User: The target is human Protein Hikeshi (HIKESHI): MFGCLVAGRLVQTAAQQVAEDKFVFDLPDYESINHVVVFMLGTIPFPEGMGGSVYFSYPDSNGMPVWQLLGFVTNGKPSAIFKISGLKSGEGSQHPFGAMNIVRTPSVAQIGISVELLDSMAQQTPVGNAAVSSVDSFTQFTQKMLDNFYNFASSFAVSQAQMTPSPSEMFIPANVVLKWYENFQRRLAQNPLFW

The starting design is an 83-residue minibinder: SVEELAEEIRRALEYVQRIYEWAKKLLEQGDVEKALRALQLAYKWAKIALEYAQELGLTELIEEAQELIQQIEELMEKIRESQ

The two are predicted to dock like this:
Amino acid sequence: MFGCLVAGRLVQTAAQQVAEDKFVFDLPDYESINHVVVFMLGTIPFPEGMGGSVYFSYPDSNGMPVWQLLGFVTNGKPSAIFKISGLKSGEGSQHPFGAMNIVRTPSVAQIGISVELLDSMAQQTPVGNAAVSSVDSFTQFTQKMLDNFYNFASSFAVSQAQMTPSPSEMFIPANVVLKWYENFQRRLAQNPLFW
Amino acid sequence: SVEELAEEIRRALEYVQRIYEWAKKLLEQGDVEKALRALQLAYKWAKIALEYAQELGLTELIEEAQELIQQIEELMEKIRESQ
């Protein structure tokens, strides 16, 4: 249904459903996070005339959640990148998540998705610094994702000294992953929108 | 792949089932308006899931979606009759 991605971390695909129309992802160690991607996972869409309002929540100095409207995901725009680095001491927004998310863990924030009518979403104003329209911010996020992929794939590399021929197994040399990583970085630097 | 889309449909029906259970709890609490909105959301997503299951010929998922839709419709009708 929904996905949440932070550069350098595994993608989250199992949102916690906390109400009939509300979904949440936990963001541990949120103070180290600058950007988050929220997206529609797979092909099952929102119902006609509906979409998702996306919120960021962090605990204030009293451990009470502060919610801020980041923006929206819709069938017409099924993914969005949000900057959260400037929101960790900001003022709260009006939000539909009530008291259901009373968290006292100081290092854990949340991304909330509220399924709403498009007409209702059109009446809402995101916090001023949350929307990312810059290619540079998307490029930085993509680079952190590529670093994560490279580090993950490299952990499965088998050295030439460890290789024993096995007729039923196929291997990917570790330098193939490095070549892919370097090529992708180069292409992204030349044209951040090549994809 | 068909298998990936089948898992998406299955996951969507799980969300719909949870919305249906929340709607029943909302009715027990007397929040009829919110229960009806929850059921309408569940119904719309269940119909979408059914359409994808039918397009792919996934008989088991078609039956699951149809059973869930029937449950939702019956509960919405009970609400209408009690209003």

How does it sit on the target?

Expert: The structures and binding outcomes here are all computed, not measured. Two binder helices form the interface. On the first, Glu8 hydrogen-bonds to target Thr43, Ala12 meets target Ile44, and Tyr15 rests against target Met1 and Phe23. Further along, Ile19 touches target Glu20, and Trp22 covers the target from Gln17 to Glu20.

On the second helix, Trp45 nestles among target Met1, Phe23, Pro47 and Val115 and hydrogen-bonds to the backbone of target Pro45. Binder Lys44, Ile48 and Tyr52 line the target loop running from Thr43 to Pro47.

User: If the binder has glutamate in place of Tyr15, is the complex more or less stable?

Expert: Less stable, by prediction. The aromatic ring against target Met1 and Phe23 is gone, and the mutant has no reliable placement. A charged carboxylate probably suits that nonpolar patch poorly. The starting design remains the running best.

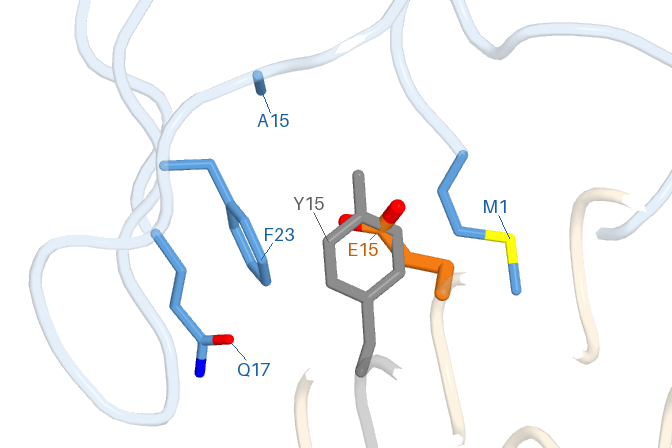
Glutamate in place of binder Tyr15 near target Met1, Ala15, Gln17 and Phe23, with the old side chain gray, the new one orange and target residues blue. Each close-up shows one of several predicted models, with close polar atoms joined by dashes; some don't hold up in repeat predictions, and the text doesn't count them.

User: With isoleucine in place of Lys44, is the binder stronger or weaker than the running best?

Expert: It is predicted to be much weaker. Lysine lies against target Pro47, whereas this mutant's position is too uncertain for its contacts to explain the drop. The running best is unchanged.

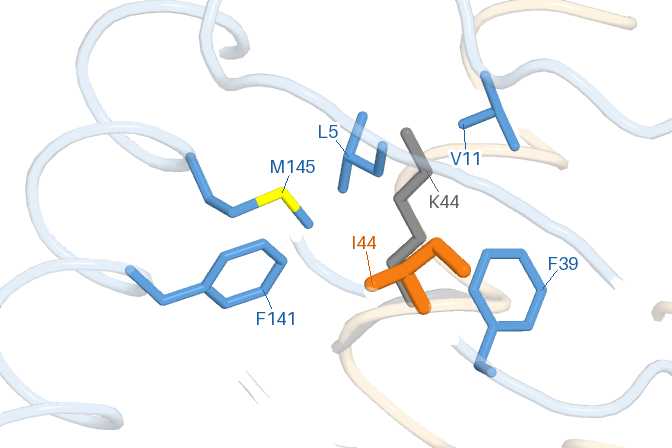
Isoleucine in place of binder Lys44, with the old binder overlaid on the new pose and target Leu5, Val11, Phe39, Phe141 and Met145 drawn.

User: Suppose I claim that isoleucine in place of Lys44, together with arginine in place of Tyr52, makes a better binder. Do you agree?

Expert: I agree: predicted binding is far better. Binder Ile44 touches target Pro47, as lysine does. Arg52 keeps tyrosine's hydrogen bond to the backbone of target Thr43, but leans on that residue instead of target Ile44 and Pro45. Binder Glu8 also gains a hydrogen bond to the backbone of target Met1.

Only Arg52 separates this mutant from the previous one, so it accounts for the recovery, perhaps because its flexible, hydrogen-donating side chain lets the helices settle better against the loop. Both substitutions enter the running best.

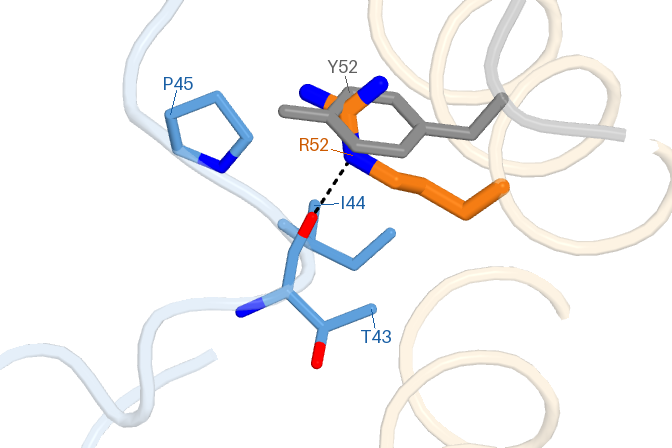
Arginine in place of binder Tyr52, beside target Thr43, Ile44 and Pro45.

User: Is the target held less tightly when the binder has tryptophan in place of Tyr15, arginine in place of Trp22 and lysine in place of Ile44?

Expert: Yes, far less tightly in the prediction. Trp15 still meets target Met1, Gln17 and Phe23, but lacks the hydrogen bond that tyrosine makes to the backbone of target Ala15 in the running best. Arg22 trades broad packing for a salt bridge with target Glu20, and Lys44 stays against target Pro47. Binder Glu8 loses its hydrogen bonds to the backbones of target Met1 and Ile44. The bulkier ring at position 15 may displace the first helix, though no substitution is isolated here. None is kept.

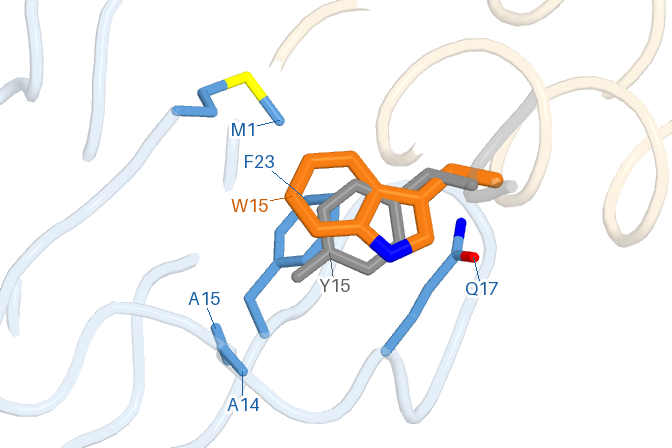
Tryptophan in place of binder Tyr15, with target Met1, Ala14, Ala15, Gln17 and Phe23.

User: Summarise what happens when the binder has histidine in place of Ile19, arginine in place of Trp22 and lysine in place of Ile44.

Expert: Predicted binding is greatly reduced. In the running best, Ile19 and Trp22 both touch target Glu20, and binder Ile44 touches target Pro47. The mutant finds no dependable pose. Polar histidine may pack less well than isoleucine, but the blame cannot be assigned, and the running best stands.

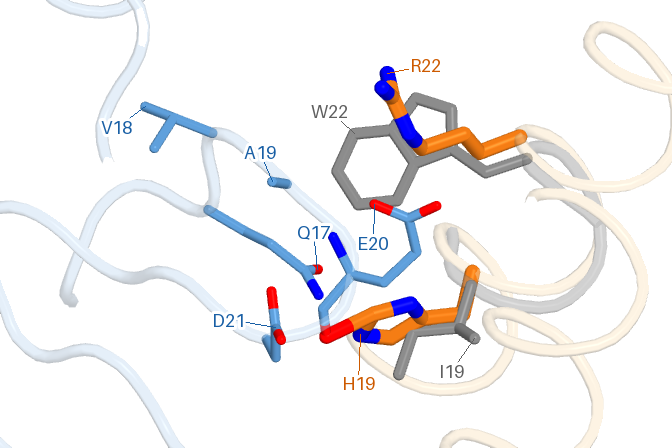
Arginine in place of binder Trp22 and histidine in place of Ile19, near target Gln17 through Asp21.

User: Would arginine in place of Ala12 and tryptophan in place of Ile48 in the binder make the complex more or less stable?

Expert: Much less stable, as modelled. Ala12 sits against target Met1 and Ile44, and Ile48 against target Pro45. The mutant cannot be placed with confidence. Both replacements are larger, so crowding is plausible at either site. Neither is carried forward.

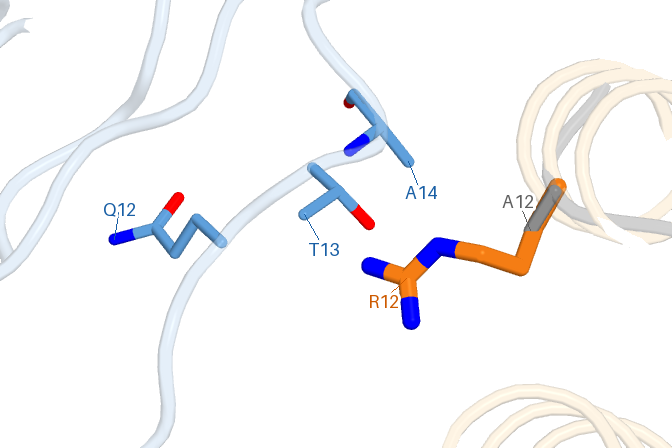
Arginine in place of binder Ala12, with the old binder overlaid on the new pose and target Gln12, Thr13 and Ala14 drawn.

User: Which describes the mutant with histidine in place of Trp22 and lysine in place of Ile44: a stronger binder or a weaker one?

Expert: A slightly stronger one, by prediction. His22 only grazes target Glu20, giving up tryptophan's wide coverage, while Lys44 maintains the contact with target Pro47. Binder Arg52 now also reaches target Ile44. The large ring at position 22 thus seems dispensable, though either substitution could supply the gain. This becomes the running best.

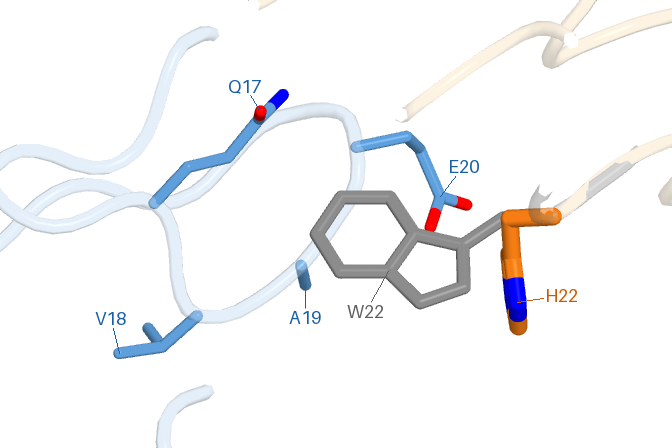
Histidine in place of binder Trp22, with target Gln17, Val18, Ala19 and Glu20.

User: My claim is that tyrosine in place of His22 improves the binder. Agree or disagree?

Expert: Disagree; computed binding is about equal. Tyrosine lies more fully against target Glu20, and binder Ser1 picks up contacts with target Phe156 and Val158. However, some contacts disappear, including binder Glu8's packing against target Met1 and binder Arg52's against target Ile44. These shifts may cancel out. His22 stays.

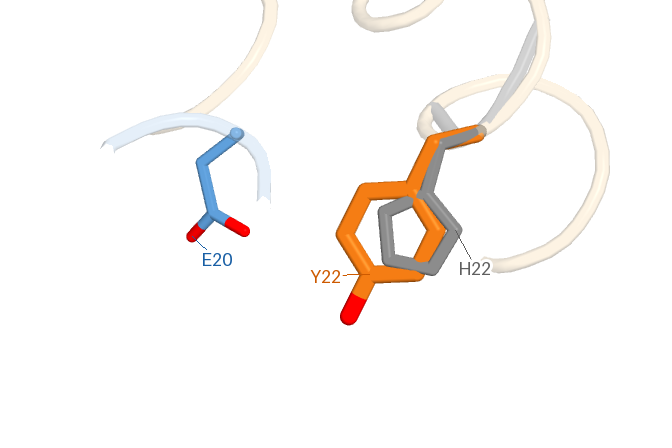
Tyrosine in place of binder His22 near target Glu20, with the old binder overlaid on the new pose.

User: Does tyrosine in place of Glu4 loosen the binder's hold?

Expert: No, the expected hold is about as tight. Neither side chain at this early position on the first helix makes a consistent contact with the target, which probably explains the indifference. The running best keeps Glu4.

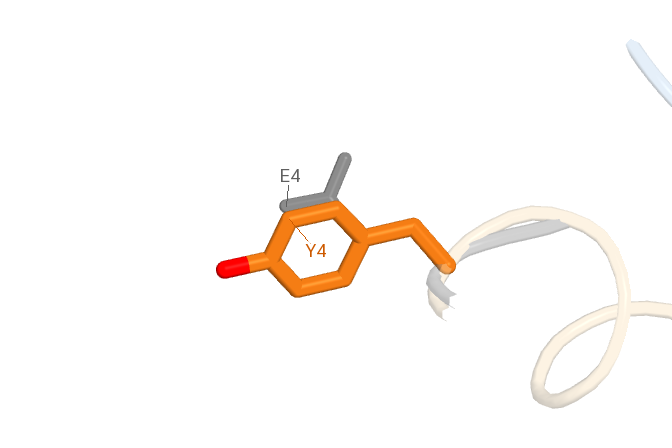
Tyrosine in place of binder Glu4, with no target residue near enough to draw.

User: What is the consequence of arginine in place of both Leu5 and His22 in the binder?

Expert: Slightly enhanced binding is predicted. Arg5, like leucine, only brushes target Thr43. Arg22 turns histidine's glancing contact with target Glu20 into packing and a salt bridge. That charge pairing is an appealing explanation, but Arg5 may contribute too. Both join the running best.

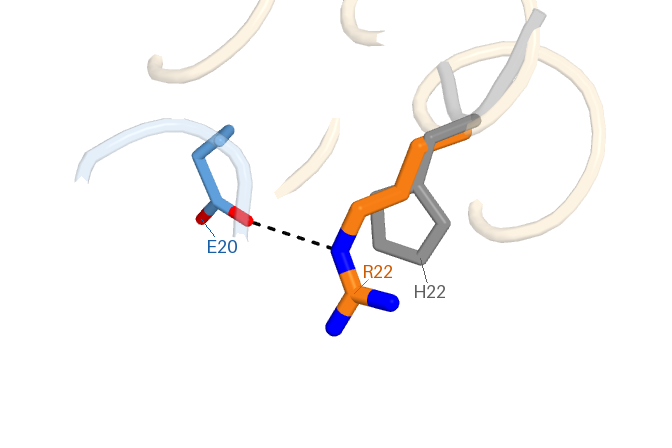
Arginine in place of binder His22, beside target Glu20.

User: If the binder takes tyrosine in place of Glu4, leucine in place of Arg5 and arginine in place of Leu26, is the complex more or less stable?

Expert: About equally stable in the prediction. Position 4 still has no lasting contact, and position 5 still skims target Thr43. On the same helix, Arg26 forms a salt bridge with target Glu20, where leucine has no regular partner. Another positive charge there may add little, or the other substitutions may offset it. The running best is unchanged.

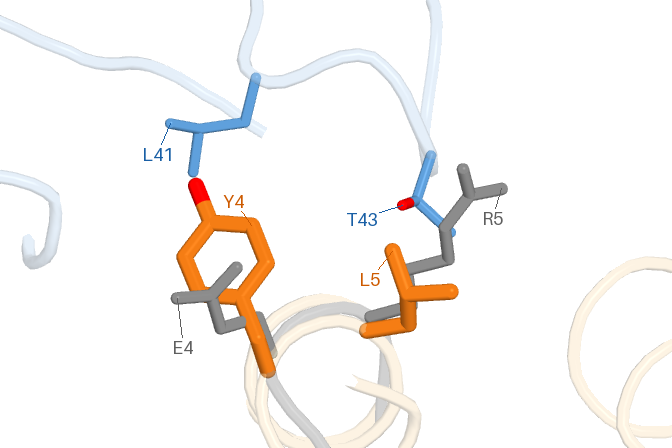
Leucine in place of binder Arg5 and tyrosine in place of Glu4, with target Leu41 and Thr43.

User: Is the binder stronger or weaker with leucine in place of Arg5 and glutamine in place of Arg52?

Expert: Weaker, as computed. Gln52 still touches target Thr43 and Ile44 but lacks arginine's hydrogen bond to the Thr43 backbone, perhaps because it is shorter. Leu5 keeps only a faint contact with that threonine, yet it may share responsibility. Both arginines stay.

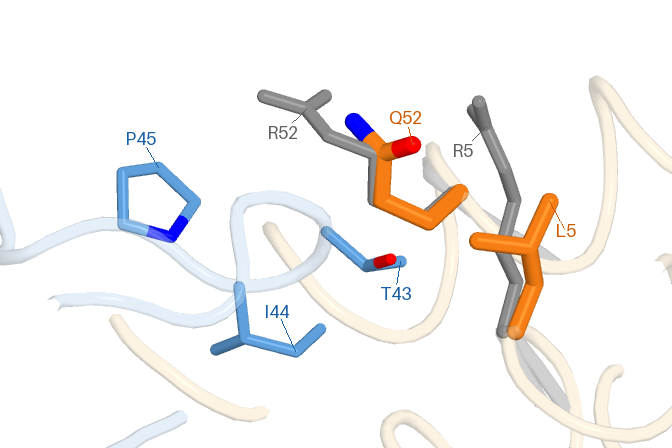
Glutamine in place of binder Arg52 and leucine in place of Arg5, with target Thr43, Ile44 and Pro45.

User: I claim that leucine in place of Arg5, with arginine in place of Lys47, gives a better binder. Do you agree?

Expert: I disagree; it is predicted to bind worse. Position 5 grazes target Thr43 either way, and position 47, on the second helix, has no persistent target contact with either side chain. The contacts do not explain this loss. Neither substitution is kept.

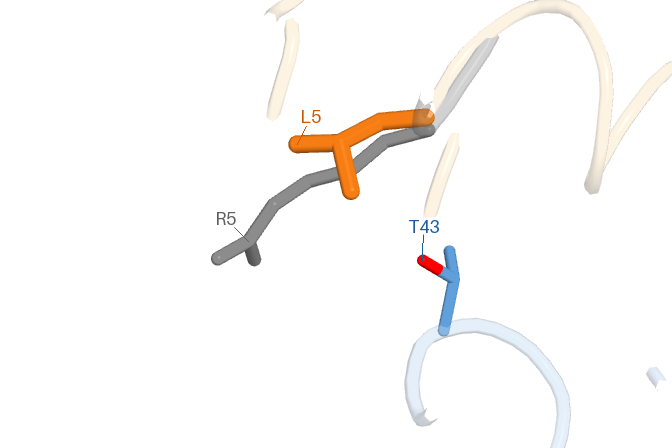
Leucine in place of binder Arg5, near target Thr43.

User: Is the target bound less tightly with leucine in place of Arg5 and isoleucine in place of Lys44 in the binder?

Expert: Yes, far less tightly, by prediction. Position 5 still brushes target Thr43, and position 44 still meets target Pro47, while binder Leu41 loses target Met50 and gains target Glu20. Such modest shifts hardly explain so large a drop. Isoleucine at binder position 44 also appears in an earlier running best, so its effect may depend on the surrounding sequence. This mutant is set aside.

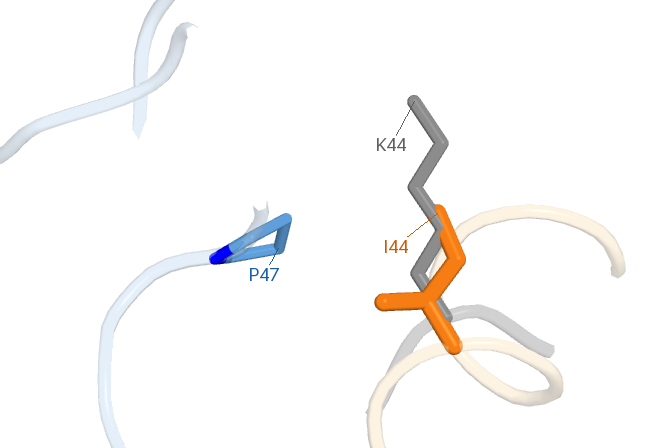
Isoleucine in place of binder Lys44, beside target Pro47.

User: Which design is best overall?

Expert: The one with arginine in place of each of the starting Leu5, Trp22 and Tyr52. It has a confidently modelled interface and is predicted to bind far better than the start.

Its sequence is: SVEERAEEIRRALEYVQRIYERAKKLLEQGDVEKALRALQLAYKWAKIALERAQELGLTELIEEAQELIQQIEELMEKIRESQ

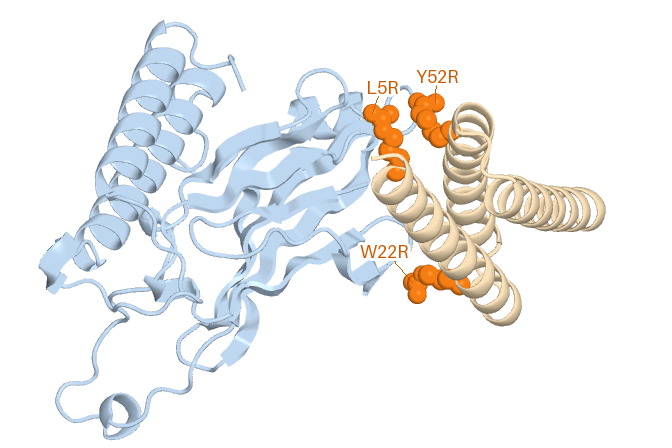
The whole final complex, with the target pale blue, the binder pale orange and the side chains that differ from the start as orange spheres.

User: What does this target want from a binder?

Expert: The predictions favor an aromatic centre, with binder Tyr15 and Trp45 against target Met1 and Phe23, flanked by hydrogen bonds from binder Glu8 and Arg52 to the target loop around Thr43. Arg52 has the clearest support as an improvement, whereas the case for Glu8 and Trp45 rests on contacts alone. Binder position 22 accepts several side chains, with arginine offering a salt bridge to target Glu20. On balance, the predictions also favor binder Lys44 and Arg5, for reasons the contacts leave open.

They argue against glutamate at binder position 15. More tentatively, since these substitutions come in combinations, they disfavor tryptophan there, histidine at 19 and bulky residues at 12 and 48, where a small Ala12 and nonpolar Ile19 and Ile48 remain the safer choices.